# Mutations at the interface of a minibinder and a bacilliredoxin

The starting design is a helical minibinder of 65 residues that rests its second and third helices against the N-terminal helix of its target, a BrxA/BrxB family bacilliredoxin from Salipaludibacillus. All structures and effects on binding described here are computed, not measured.

Target sequence: MLVEFQMFMNDVVQAARNDMVEAGYQQLTTPEEVEEVFSKPGSSLVLINSVCGCAGGIARPSAAYMKNYEVQADNYLTVFAGQDKEATEKARSYFKGYAPSSPSFALLKDGEIKMMLERHEIEGHEPIEVVQKLEKGVDTYFK

Starting design: QSLLERIDKAVDPDQDKRMDKFVDKQVDKIQEKFPGLSDKKTIKILKKIMKLILKILFFLQFNHD

From binder helix 2, R18, M19 and F22 gather around target F8, while Q15 meets target V12. From helix 3, L54, L57, F58, Q61 and F62 cover a largely nonpolar strip formed by target F5, F8, M9, V12, V13 and V51. In helix 1, K9 and A10 form backbone hydrogen bonds with target G53.

Each step mutates the best design so far, called the incumbent. Residues belong to the binder unless marked as the target's.

## Step 1: F22N

At first pass, F22N seems to hurt predicted binding. The helix 2 phenylalanine lies against target E4, F5 and F8, and with asparagine the binder cannot be placed reliably. A small amide is probably a poor substitute for a ring between aromatic neighbours. F22 stays.

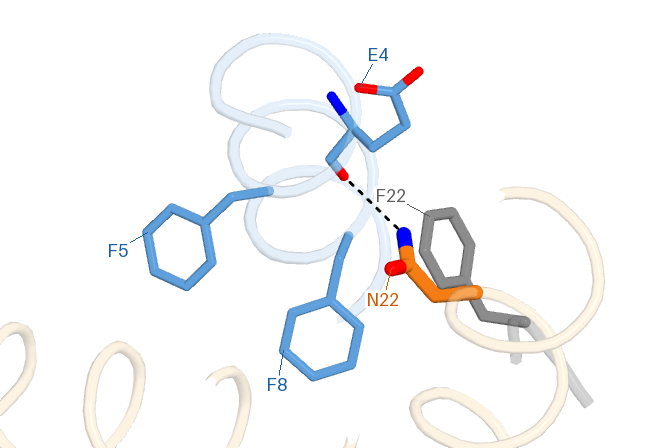
F22N is shown with the old side chain in gray, the new one in orange, and target E4, F5 and F8 in blue. The close-ups each come from a single predicted structure, whose polar contacts are dashed; the text goes by what most predictions agree on, which may be fewer bonds.

## Step 2: F58N

With F58N, the binder is expected to hold the target less tightly. F58, on helix 3, covers target M9 and V12, whereas the mutant has no dependable modelled arrangement. Loss of hydrophobic cover is the likely cause, and the mutation is dropped.

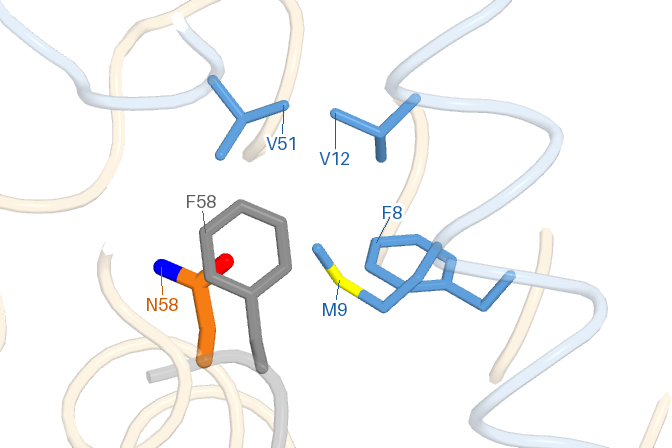
F58N is shown beside target F8, M9, V12 and V51.

## Step 3: K9N, K17R, K33E and Q61Y

The prediction for K9N, K17R, K33E and Q61Y together is that binding stays about level. N9 loses the backbone hydrogen bond and only grazes target G53 and C54. Y61 meets target M9 as glutamine does, F58 gains target V51, and positions 17 and 33 make no lasting contact. The starting design remains the incumbent.

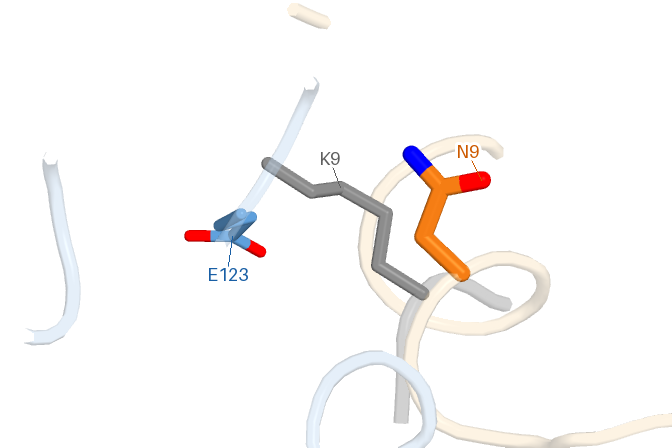
K9N is shown with target E123.

## Step 4: Q15V

Mutation Q15V improves computed binding relative to the incumbent. Both residues sit against target V12, and F58 now also reaches target V51. That added contact appears in step 3 without a net gain, so the likelier explanation is that compact, branched valine suits this nonpolar patch better than a long amide. Q15V is carried forward.

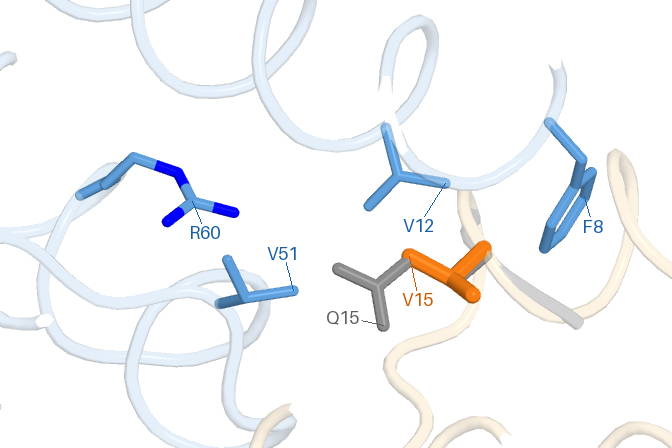
Q15V is shown among target F8, V12, V51 and R60.

## Step 5: K25R and Q61E

K25R with Q61E appears neutral for predicted binding. E61 leans on target M9, where glutamine only brushes target F5 and M9, and Q26 gains a hydrogen bond to target E4. Position 25 has no steady partner in either form. The added contacts bring no evident benefit, and neither mutation is kept.

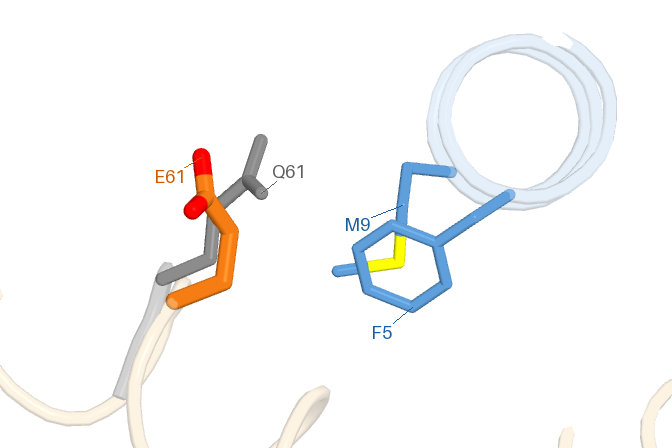
Q61E is shown beside target F5 and M9.

## Step 6: Q31R and Q61K

With Q31R and Q61K, the modelled binder may well bind more avidly. K61 settles against target M9, plausibly through the hydrocarbon part of its side chain, while position 31 on helix 2 stays out of contact. Since E61 also reaches that methionine, the contact alone does not explain the gain, and neither mutation can take sole credit. Both enter the incumbent.

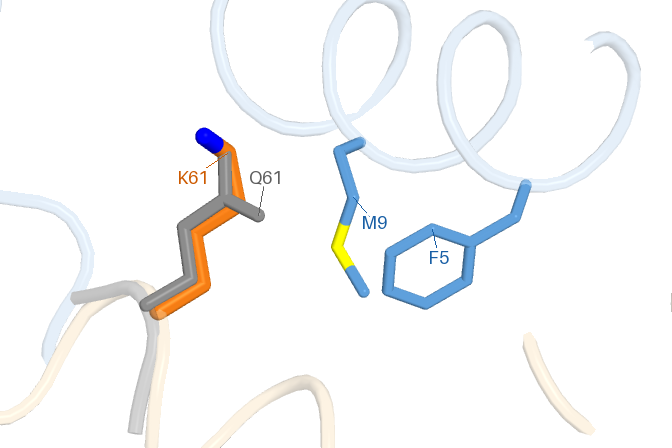
Q61K is shown beside target F5 and M9.

## Step 7: K9A

For K9A, predicted binding is essentially flat. In this incumbent the lysine only skims target G53, C54 and E123, and alanine keeps a faint touch on target G53. The long side chain apparently contributes little, and the incumbent stands.

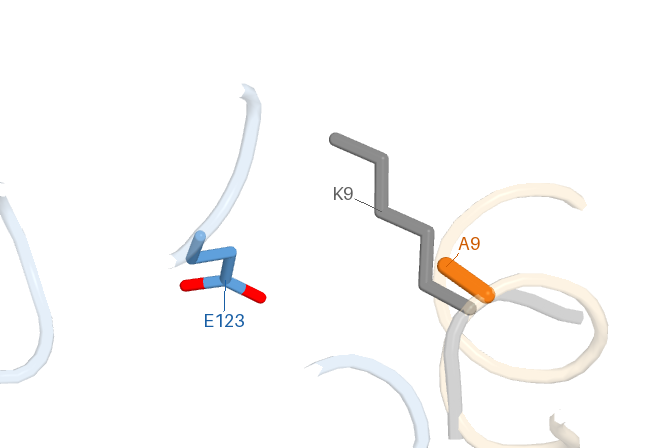
K9A is shown with target E123.

## Step 8: R18M

Mutation R18M strengthens computed binding relative to the incumbent. Arginine contacts only target F8, but methionine spreads across target F8, D11 and V12, and Q26 comes to rest on target E4. A flexible, uncharged side chain probably fits this face of the target helix more closely. R18M is retained.

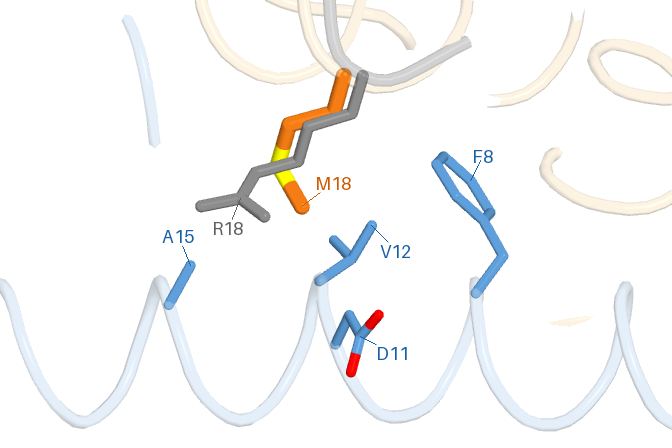
R18M is shown with target F8, D11, V12 and A15.

## Step 9: Q26M, L54K, L57V and F62K

The combination of Q26M, L54K, L57V and F62K seems to hurt predicted binding severely. In the incumbent, Q26 meets target E4, both leucines touch target F5, and F62 covers target M9, V13 and V51. The mutant yields no trustworthy placement. Lysines on the nonpolar face of helix 3 are a plausible cause, although no mutation is isolated. All are discarded.

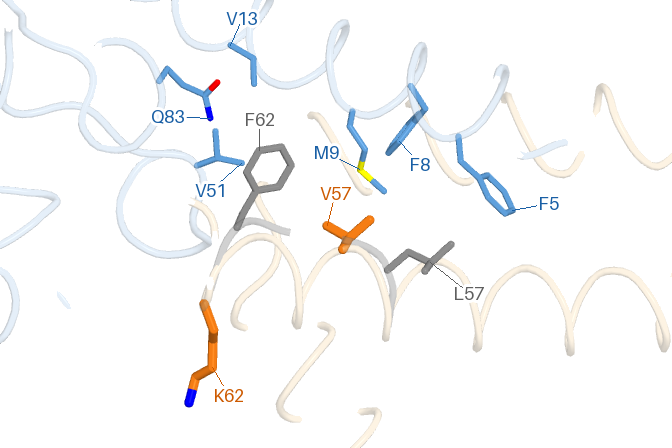
F62K and L57V are laid onto the earlier design's pose, beside target F5, F8, M9, V13, V51 and Q83.

## Step 10: F22H

With F22H, the binder is expected to bind far less avidly. Histidine keeps target E4 and F8 but loses target F5. Although M18 gains target A15, K61 leaves target M9 and F62 leaves target V13. The smaller, more polar ring seems to unsettle packing well beyond its own site, and F22 is kept.

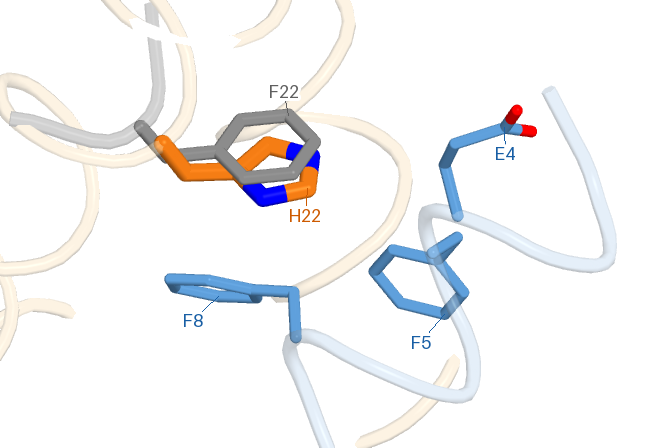
F22H is shown against target E4, F5 and F8.

## Step 11: A10Y, F22Y, L57M and F58Y

The prediction for A10Y, F22Y, L57M and F58Y is that binding falls sharply. Y10 keeps its backbone bond to target G53 and adds contact with target C52, M57 stays on target F5, and Y58 hydrogen-bonds to the backbone of target V51. However, Y22 loses target F5 and Q26 loses target E4. Burying hydroxyl groups may cost more than a new hydrogen bond repays, but the effects cannot be separated. The incumbent stands.

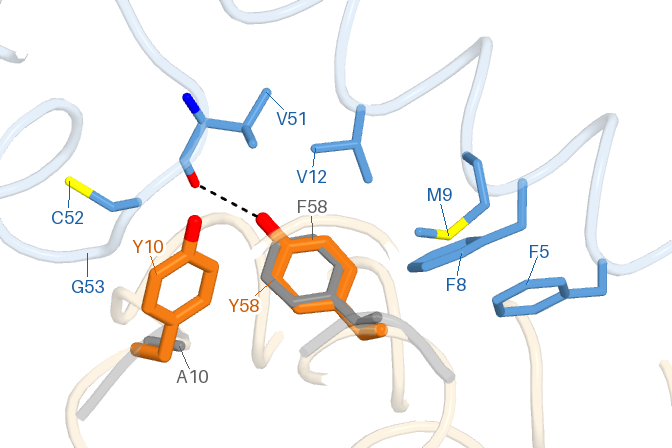
F58Y and A10Y are shown with target residues including M9, V12, V51, C52 and G53.

## Step 12: V15Q, M18R, K29A and K61E

Mutations V15Q, M18R, K29A and K61E greatly weaken computed binding relative to the incumbent. Q15 still meets target V12, but R18 retreats to target F8, and A29 and E61 have no steady partners. D12 loses a salt bridge to target R60 as D65 gains one to target R92. Undoing the gains of steps 4 and 8 probably explains much of the decline, and the set is rejected.

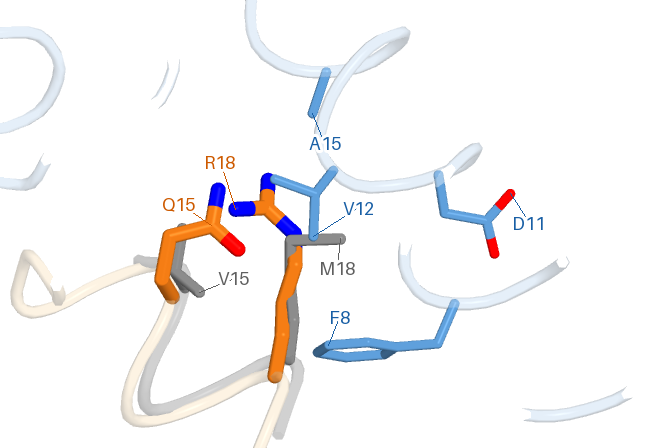
M18R and V15Q are shown with target F8, D11, V12 and A15.

## Step 13: D12G, K17R, K29A and N63S

Taken together, D12G, K17R, K29A and N63S seem to help predicted binding. In the loop after helix 1, D12 lies against target G53 and G56 and pairs with target R60, whereas glycine merely grazes target G53. A29 and S63 give up light touches on target E4 and R119 respectively, position 17 stays out of contact, and F58 loses target V51. These losses do not explain the gain, though glycine might relax the loop. All four mutations are carried forward.

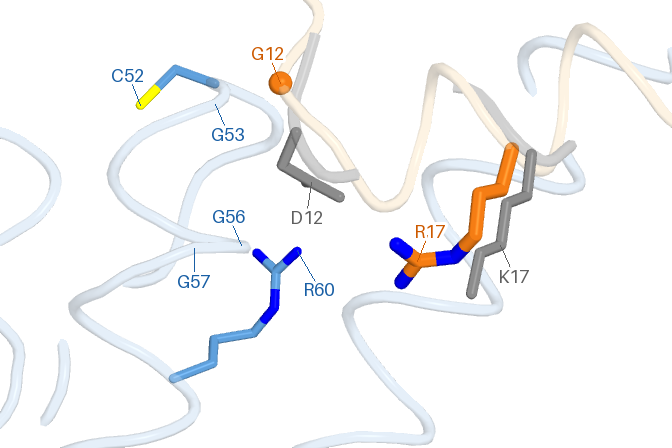
D12G and K17R are shown with target C52, G53, G56, G57 and R60.

## Step 14: F62Y

With F62Y, the modelled binder may well bind much less tightly. Phenylalanine sits among target M9, V13 and V51, while tyrosine trades them for target C52. New contacts form elsewhere, including I53 with target M1, but F22 loses target F5 and Q26 loses target E4. The nonpolar site apparently accommodates a hydroxyl poorly, and F62 stays.

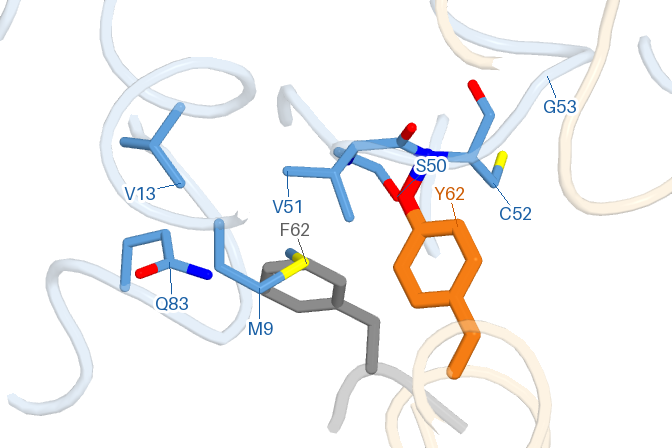
F62Y is shown with target residues including M9, V13, V51 and C52.

## Step 15: D65N

For D65N, predicted binding is down. The C-terminal aspartate only brushes target G82, Q83 and S102, while asparagine rests on target G82 and makes a backbone hydrogen bond with target S102. Closer contact does not account for the decline, which may reflect the lost negative charge. D65 is kept.

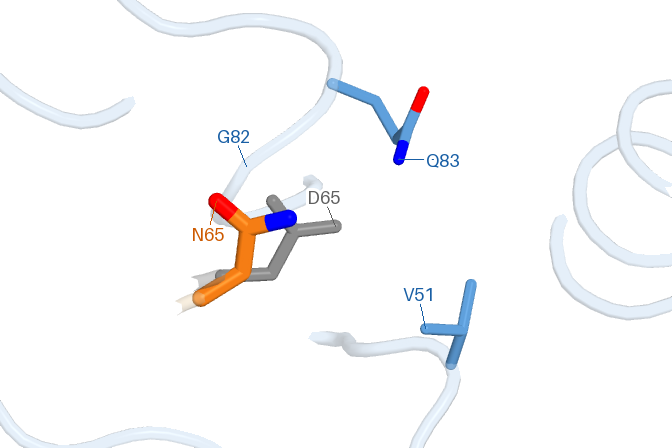
D65N is shown near target V51, G82 and Q83.

## Step 16: K9R, I30K, M50E and D65N

Mutations K9R, I30K, M50E and D65N leave computed binding far weaker than the incumbent's. By now K9 rests on target E123, a contact that arginine loosens, and K30 and N65 lose their positions' faint contacts. On helix 3, M50 covers target M1 and F5, but glutamate scarcely reaches target M1. F22 also loses target F5, and F62 target V13. Charge at position 50 is a plausible contributor, though this step does not isolate it. Nothing is retained.

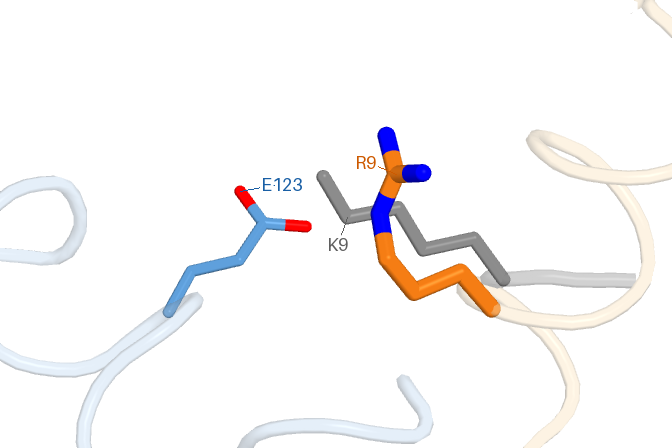
K9R is shown with target E123.

## Step 17: V15N, M18V, F22I and D65N

The set V15N, M18V, F22I and D65N appears very damaging to predicted binding, and no reliable complex emerges. The original helix 2 residues together span the target helix from E4 to A15, so polar or shorter replacements probably leave that surface poorly covered. D65N is also unfavorable alone. The incumbent is unchanged.

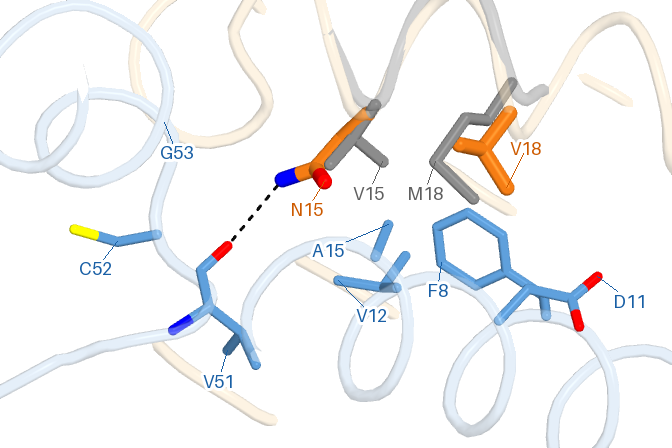
M18V and V15N are shown with target residues including F8, D11, V12 and A15.

## Step 18: M50E

With M50E alone, the binder is expected to bind far more weakly. Position 50 loses target M1 and F5, F22 loses target F5, and F62 loses target V13. New contacts from V15, F58 and K61 do not compensate. A carboxylate is probably ill suited to this hydrophobic end of the interface, which could explain much of step 16. M50 stays.

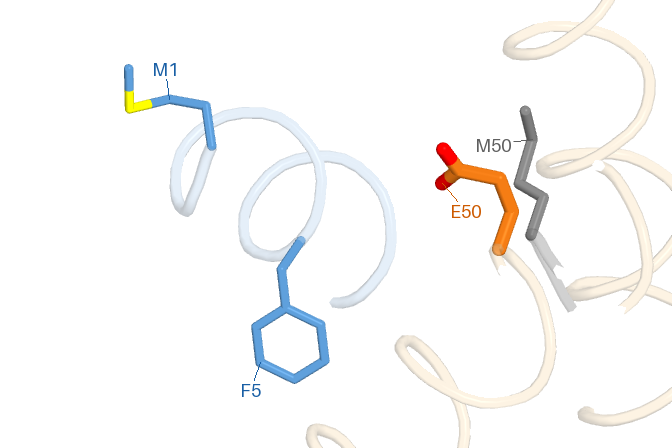
M50E is shown beside target M1 and F5.

## Step 19: V15T

The prediction for V15T is that binding holds roughly steady. Threonine meets target V12 just as valine does. Given the poorer result with glutamine, a small branched shape may matter more here than strict hydrophobicity. The incumbent keeps valine.

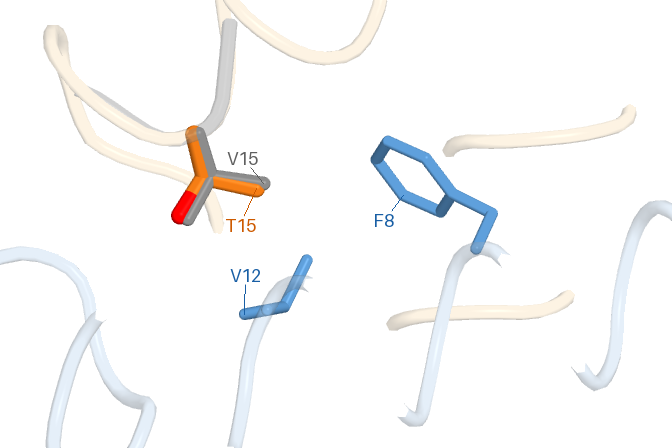
V15T is shown beside target F8 and V12.

## The resulting design and the target's preferences

The best design is the incumbent from step 13, which carries D12G, Q15V, K17R, R18M, K29A, Q31R, Q61K and N63S. Its interface is modelled with confidence, and its predicted binding is far better than that of the starting design.

Final design: QSLLERIDKAVGPDVDRMMDKFVDKQVDAIREKFPGLSDKKTIKILKKIMKLILKILFFLKFSHD

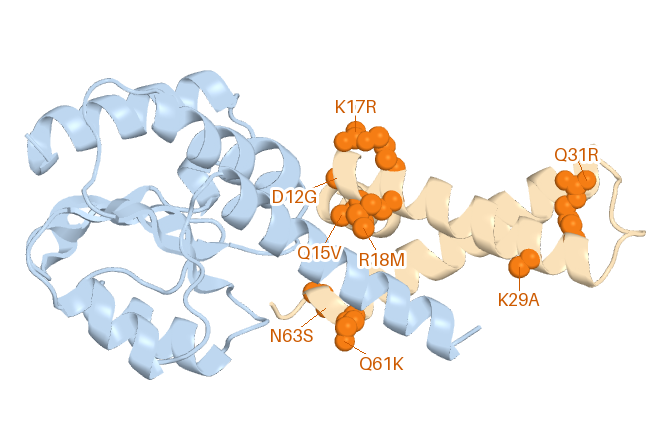
The final complex is shown with the target in pale blue, the binder in pale orange, and side chains that differ from the start as orange spheres.

The predictions favor continuous nonpolar cover over target M1, F5, F8, M9, V12, V13 and V51. On helix 2, this means a small branched residue at 15, methionine at 18 and phenylalanine at 22. On helix 3, it means methionine at 50 and phenylalanines at 58 and 62. L54 and L57 lie on the same surface but are never varied alone, and G12 and K61 are favored only as parts of combinations. Position 9 tolerates alanine, while position 65 does better with aspartate than with asparagine.

The predictions disfavor charge at position 50, small amides at 22 and 58, and even modestly polar rings, such as histidine at 22 or tyrosine at 62. An added hydrogen bond or salt bridge at the rim is no dependable sign of improvement, and the modelled target responds chiefly to how well hydrophobic side chains fit along its N-terminal helix.